# Fitting a nanobody to an ArsR family regulator

How does a binder grip a surface where charged side chains lie among aromatic and nonpolar ones? Covering the nonpolar parts sheds water favorably, but burying a charge without a partner is costly. That is the problem posed by this site on an ArsR family transcriptional regulator from Bacteriovoracales. All structures and outcomes here are computed predictions, untested by experiment.

Target sequence: MNKVLKKAPIVAENLKLLAHEGRLKILCFLCDGEKSVSELEELTQLSQSQISQYLKKFEDKKIVRIRKDGKWSYYQICDQKMYSLIQSLHDIYCN

Starting nanobody: QVKLQESGGGLVQPGESLTLSCAVSVRIFRNSTVGWYRQAPGKQREMVASINSYGSTNYLDSVKGRFTVSRDNTKNTVKLQMNSLKPEDTAIYYCNAFFFEDDEAENYWGQGTQVTVSS

Computed backbone of the complex, before any changes:
Amino acid sequence: MNKVLKKAPIVAENLKLLAHEGRLKILCFLCDGEKSVSELEELTQLSQSQISQYLKKFEDKKIVRIRKDGKWSYYQICDQKMYSLIQSLHDIYCN
Amino acid sequence: QVKLQESGGGLVQPGESLTLSCAVSVRIFRNSTVGWYRQAPGKQREMVASINSYGSTNYLDSVKGRFTVSRDNTKNTVKLQMNSLKPEDTAIYYCNAFFFEDDEAENYWGQGTQVTVSS
């Protein structure tokens, strides 16, 4: 308990980022590996513009980064703390 | 360094089944999420199914109920059981392993295996 209280501002900021259905869906699928906007559109059923907007927010917060492979852009979760948090949510709610 | 090898592809009739297998290097298997992706000619790659290190799965909506992904921790393999195959499932199927090592996210891909469902 005492360790969580010392890190409360960081944890709260991460939880606020996850407190939106669309953002949570995108991050969950990015924990399965890198994805293009087209792949995320198929998986989440969100619009391309919504996905691009959320990915921009994640990139600005350094949660994801872009990897270019020829003409294609792939988004990759690059924050291990966020990855671990989402994996814990998967374990709690989906098992 | 890291090697992923797919197997089990082939030519089948509509309605038939195939099992794909992905052998994953021992070093990374227990800490990786393994995903199956497919790419048909002229189309973009799509994720079909994934299974994380805890055994939680995700599926593309169009394959739910027909495809099942599973992992065998004793053989370091991930399998994709594909039932009720349709011509639309024709593609090269790729295995991907995603994990963090030394605070860096890593993606490794296999070479792919062809699945053809005759029309």

Residues are numbered sequentially along each chain, not by an antibody scheme. Initially, the nanobody's CDR3 loop sets F98 and F100 against the target's I77–Q80 stretch and Y83. Nanobody T33 and N58 meet target D32, while framework residues reach target K35, W72 and Y74.

Each candidate mutates the template, meaning the leading nanobody at that point, and is compared with it.

## Candidate 1

What does F100Y do in CDR3?

Prediction: It ranks far worse, with no reliable binding geometry. Nanobody F100 rests against target C78, D79, Q80 and Y83. Tyrosine adds only a hydroxyl, which may be hard to accommodate or pair there.

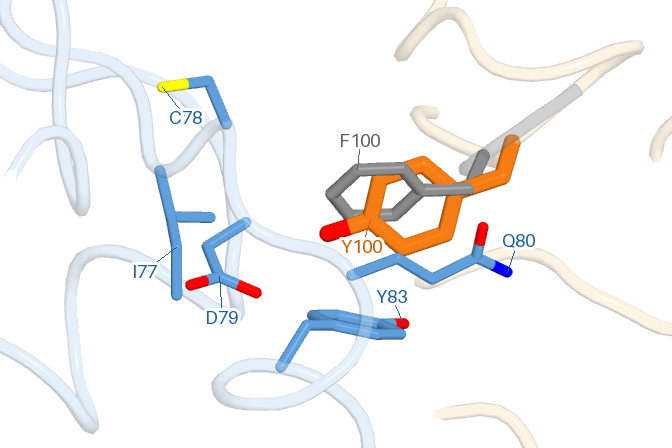
F100Y overlaid on the template's pose near target I77–Q80 and Y83, with the old side chain gray, the new one orange and target residues blue. These views use one predicted model apiece and draw its polar contacts as dashes; a bond that most other predictions lack is treated as absent in the text.

## Candidate 2

How do N52Q, Y54N, F98D and D103H fare together?

Prediction: They rank far worse, and the nanobody's placement becomes uncertain. Of these positions, only F98 makes substantial contact, with target I77 and Y83. A carboxylate plausibly suits that nonpolar patch poorly, though its effect is not isolated.

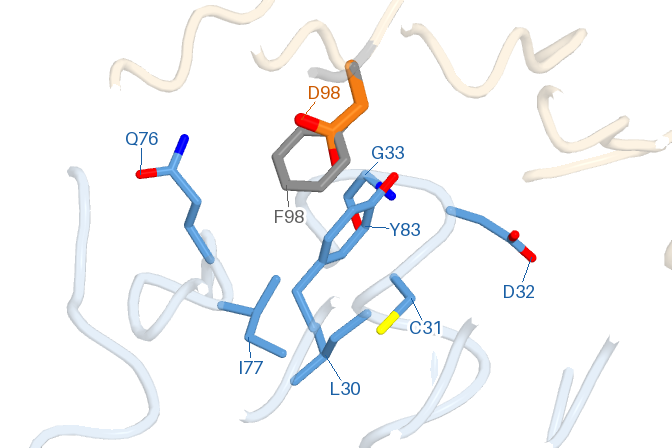
F98D overlaid on the template's pose near target I77 and Y83.

## Candidate 3

What follows from S56T, F98G, F100L and N107Y?

Prediction: The set is expected to destabilize the complex greatly, leaving no dependable pose. Nanobody S56 and N107 only graze the target, but both phenylalanines beside target Y83 disappear. Lost nonpolar contact is a likely contributor.

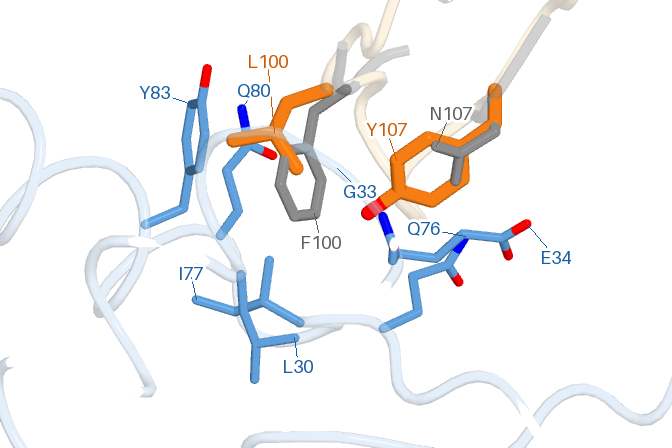
F100L and N107Y overlaid on the template's pose near target Q76, I77 and Y83.

## Candidate 4

What happens with D103E and A105H in CDR3?

Prediction: This pair ranks far worse. Nanobody D103 brushes target Q80, and A105 brushes target R65, Q76 and I77. Larger side chains might crowd the loop, but with no settled pose the cause is unclear.

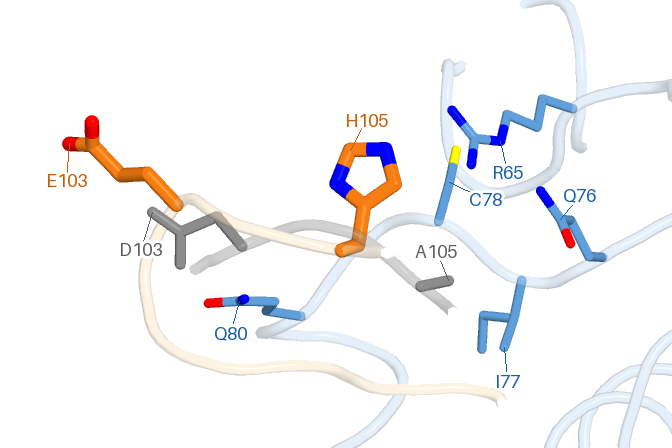
A105H and D103E near target R65, Q76, I77 and Q80.

## Candidate 5

Where do Y54V, N58D, A105M and N107D lead?

Prediction: They lead to a far worse rank and uncertain docking. Nanobody N58 hydrogen-bonds to target D32, and aspartate would put like charges together. The other mutations, at lightly touching positions, may also contribute.

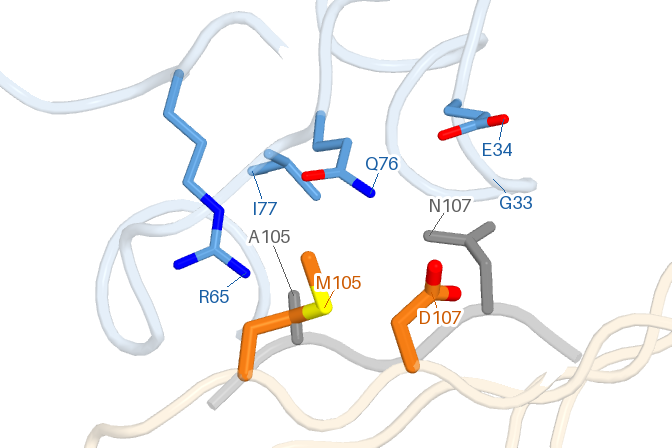
A105M and N107D near target E34, R65 and Q76.

## Candidate 6

What is the effect of D103G with N107D?

Prediction: Strong destabilization is predicted, without a trustworthy pose. The original residues merely skim target Q80 and Q76, respectively, so contacts do not explain it. Glycine might loosen the loop.

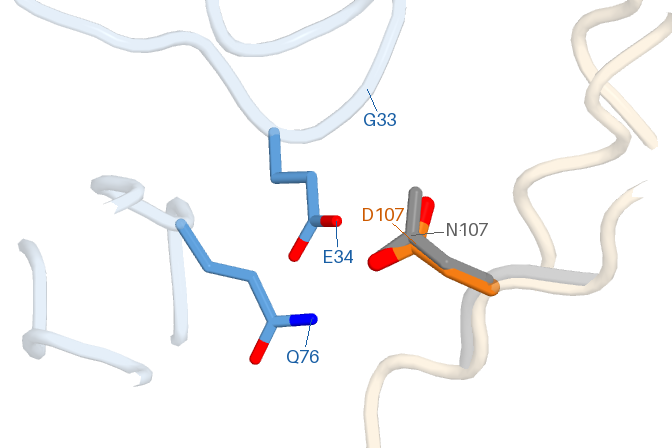
N107D overlaid on the template's pose near target G33, E34 and Q76.

## Candidate 7

How does CDR3 respond to N96Q and F98Q?

Prediction: The candidate ranks far worse and cannot be placed reliably. Nanobody N96 has no lasting target contact, whereas F98 covers target I77 and Y83. A polar amide may be a poor substitute, although N96Q could also matter.

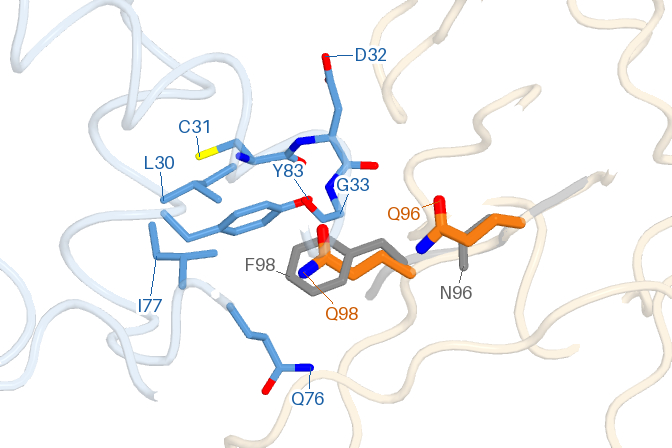
F98Q and N96Q overlaid on the template's pose near target C31, I77 and Y83.

## Candidate 8

What does A105N do alone?

Prediction: It is predicted to destabilize the complex severely, leaving its geometry unresolved. Nanobody A105 only lightly touches target R65, Q76 and I77. Even so, the spot may be too tight for anything larger.

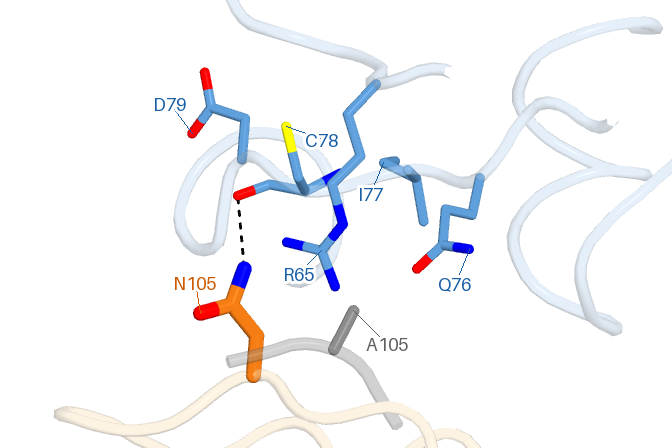
A105N near target R65, Q76 and I77.

## Candidate 9

What comes of T33K in CDR1 with S50R in CDR2?

Prediction: They rank far worse, with no credible docking. Nanobody T33 leans on target D32, and S50 grazes it. Positive charges look complementary, but these long side chains may not fit.

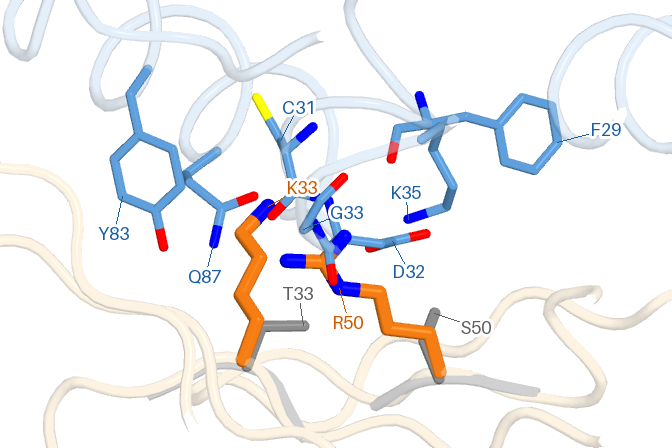
T33K and S50R overlaid on the template's pose near target D32 and Y83.

## Candidate 10

How does S50K fare by itself?

Prediction: Its rank is far worse, and its pose is uncertain. Nanobody S50 lies near target D32, yet an opposite charge brings no benefit. Size may matter more than charge here.

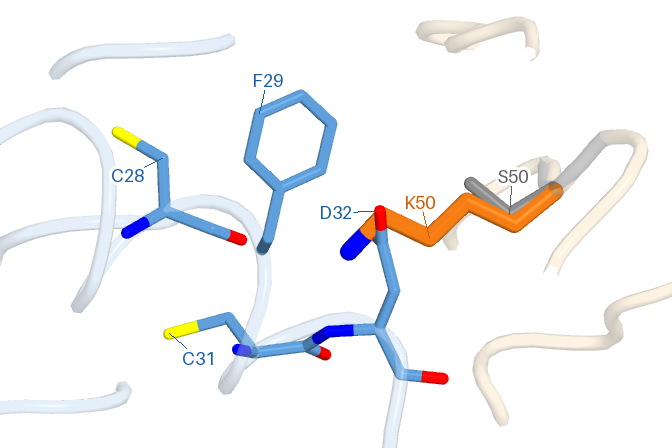
S50K overlaid on the template's pose near target C31 and D32.

## Candidate 11

What happens when F100L joins E104Y?

Prediction: The complex is predicted to be greatly destabilized, with no settled arrangement. Leucine lacks the ring that lies against target C78–Q80 and Y83, while tyrosine removes a negative charge near target R65. Either could matter.

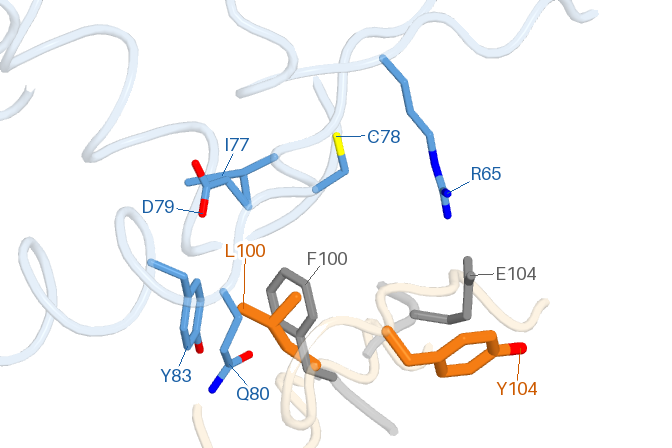
F100L and E104Y near target R65, C78–Q80 and Y83.

## Candidate 12

What does F98M do in CDR3?

Prediction: It ranks better and becomes the template. Methionine keeps the contacts with target I77 and Y83 and also reaches target C31. Nanobody T33 gains a hydrogen bond to target Y83. A flexible nonpolar chain may let the surfaces settle more closely.

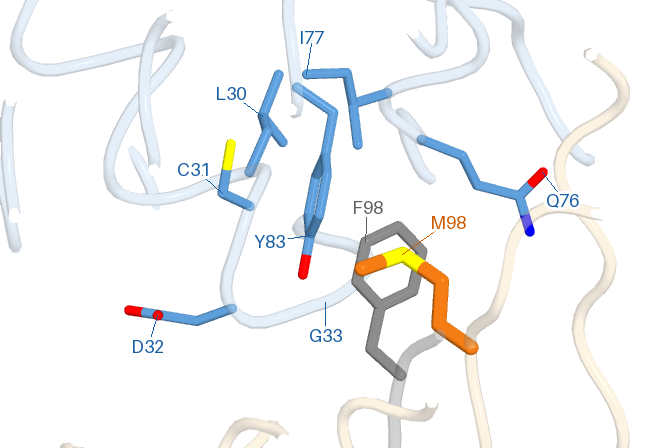
F98M near target C31, I77 and Y83.

## Candidate 13

How do T33L and S56L affect the template?

Prediction: They rank far worse, and no reliable pose emerges. Nanobody T33 touches target D32 and hydrogen-bonds to target Y83, a bond leucine's side chain cannot make. That loss may matter, though S56L, near target H90, accompanies it.

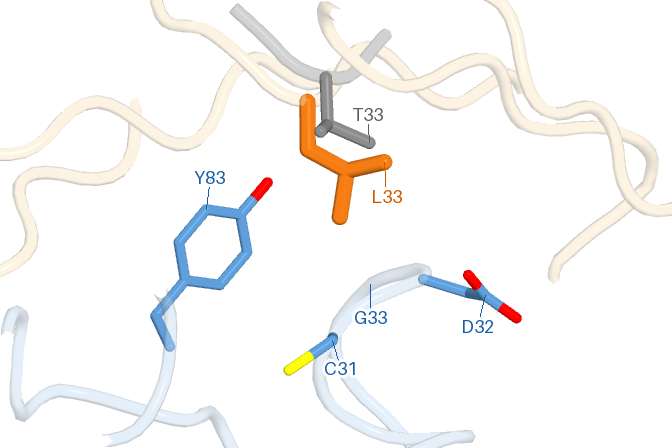
T33L near target D32 and Y83.

## Candidate 14

What follows from N58K with D103N?

Prediction: The pair is predicted to stabilize the complex and is carried forward. Nanobody K58 replaces a hydrogen bond to target D32 with a salt bridge, while N103, like the aspartate, only grazes target C78 and Q80. Nanobody S50 gains a hydrogen bond to the backbone of target D32.

Some packing is lost: nanobody T33, M47 and M98 loosen from target D32, G33 and C31, respectively. The salt bridge is a plausible source of the gain, but neither mutation is tested alone.

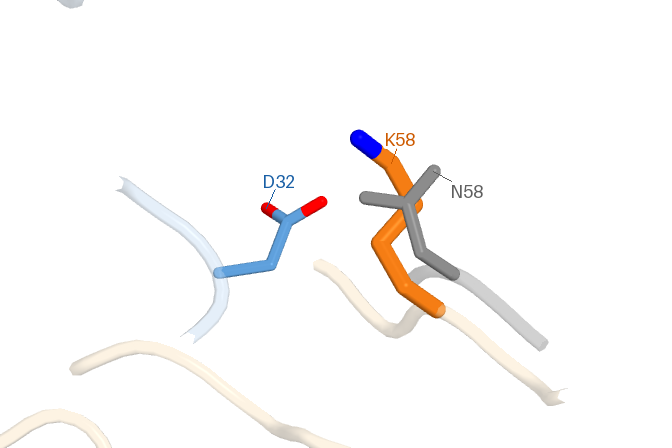
N58K beside target D32.

## Candidate 15

Where do S50K, F100L, A105V and E106Y lead?

Prediction: The result ranks far worse, with docking unresolved. S50K removes the hydroxyl that bonds to target D32's backbone, and F100L removes a ring. Valine may also crowd position 105, where the nanobody's alanine now touches target C78 and makes a backbone hydrogen bond to target R65. The effects cannot be separated.

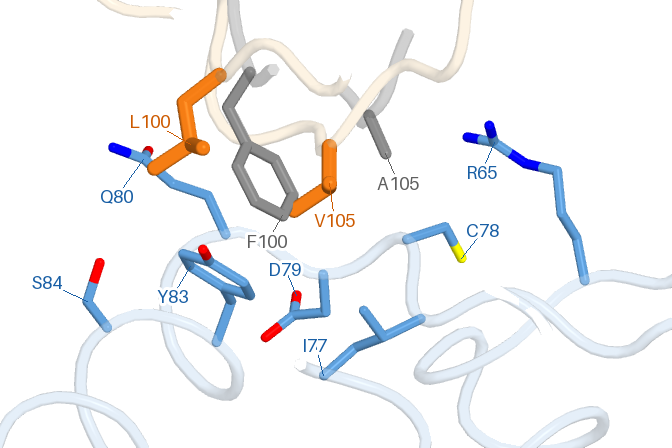
A105V and F100L near target R65, C78 and Y83.

## Candidate 16

What is the effect of N52Y, F100Y, N103D and E106Q?

Prediction: Marked destabilization is expected, with no dependable placement. Only F100 among these positions has extensive contact, against target C78–Q80 and Y83. F100Y alone ranks far worse in candidate 1, making it a reasonable suspect.

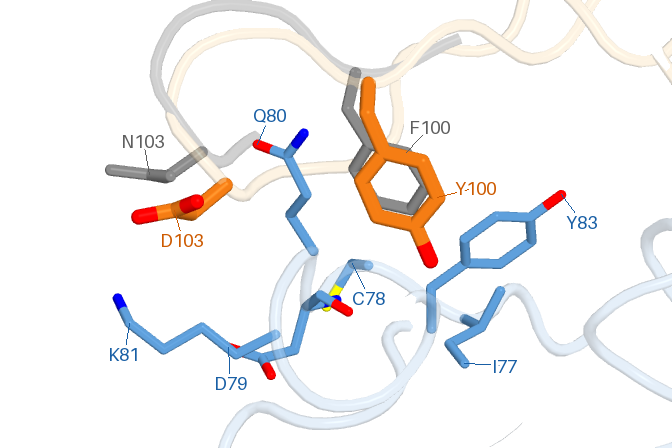
F100Y and N103D overlaid on the template's pose near target C78–Q80 and Y83.

## Candidate 17

How do F100G and N103D fare?

Prediction: They rank far worse and give no convincing pose. Glycine strips away the side chain covering target C78–Q80 and Y83. Because earlier templates tolerate aspartate at nanobody position 103, the missing ring seems the likelier cause.

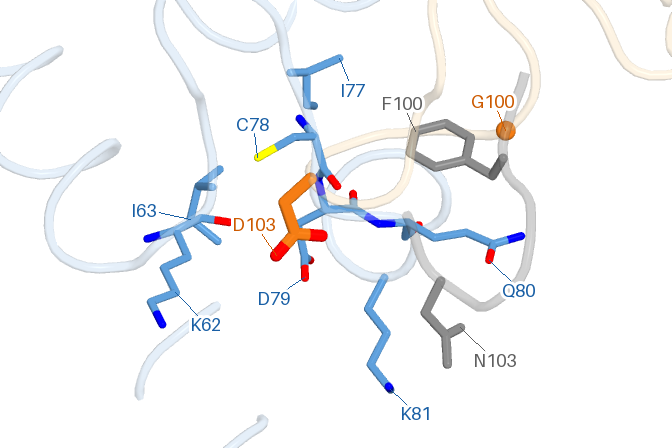
F100G and N103D overlaid on the template's pose near target C78–Q80.

## Candidate 18

What comes of Y54H, M98F, F100W and N107S?

Prediction: This combination ranks better and becomes the template. Nanobody W100 keeps the contacts with target C78, D79, Q80 and Y83, using a broader ring. Nanobody F98 rests on target Q76, whereas M98 had come to only skim target C31, I77 and Y83.

Nanobody S107 turns a glancing contact with target Q76 into a hydrogen bond, and framework E46 newly touches target E39. Nanobody position 54 has no steady contact before or after. Aromatic coverage and the new bond may both help, but no mutation earns sole credit.

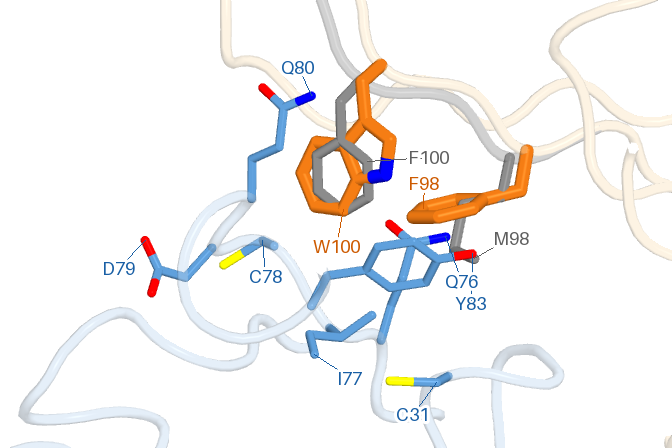
F100W and M98F near target Q76–Q80 and Y83.

## What does this target want from a binder?

Candidate 18 is the best design overall, ranking far better than the start, with a confidently predicted interface. It carries Y54H, N58K, F100W, D103N and N107S, with position 98 back to phenylalanine.

Final nanobody: QVKLQESGGGLVQPGESLTLSCAVSVRIFRNSTVGWYRQAPGKQREMVASINSHGSTKYLDSVKGRFTVSRDNTKNTVKLQMNSLKPEDTAIYYCNAFFWEDNEAESYWGQGTQVTVSS

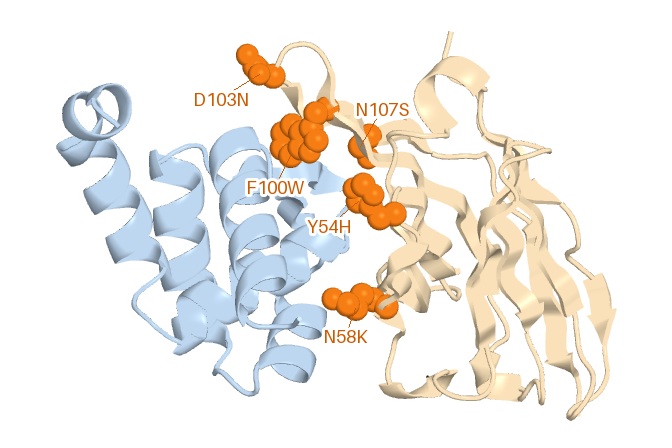
The final complex, with the target pale blue, the nanobody pale orange and side chains that differ from the start as orange spheres.

In CDR3, the predictions favor tryptophan or phenylalanine at 100, against target C78–Q80 and Y83, and phenylalanine or methionine at 98. They also favor a small alanine at 105, near target R65 and C78. The best design pairs serine at 107 with target Q76.

Around target D32, they favor lysine at nanobody position 58 and a small serine at 50, with threonine retained at 33. The framework contributes too, though it is never varied: nanobody Y37 and W109 meet target E34, Q44 and R45 meet target Y74, and M47 meets target D32, K35 and E39.

The clearest mutations to avoid are F100Y, A105N and S50K, each ranking far worse alone. Combinations also warn, less decisively, against polar residues or glycine at 98, leucine or glycine at 100, and an acid at 58.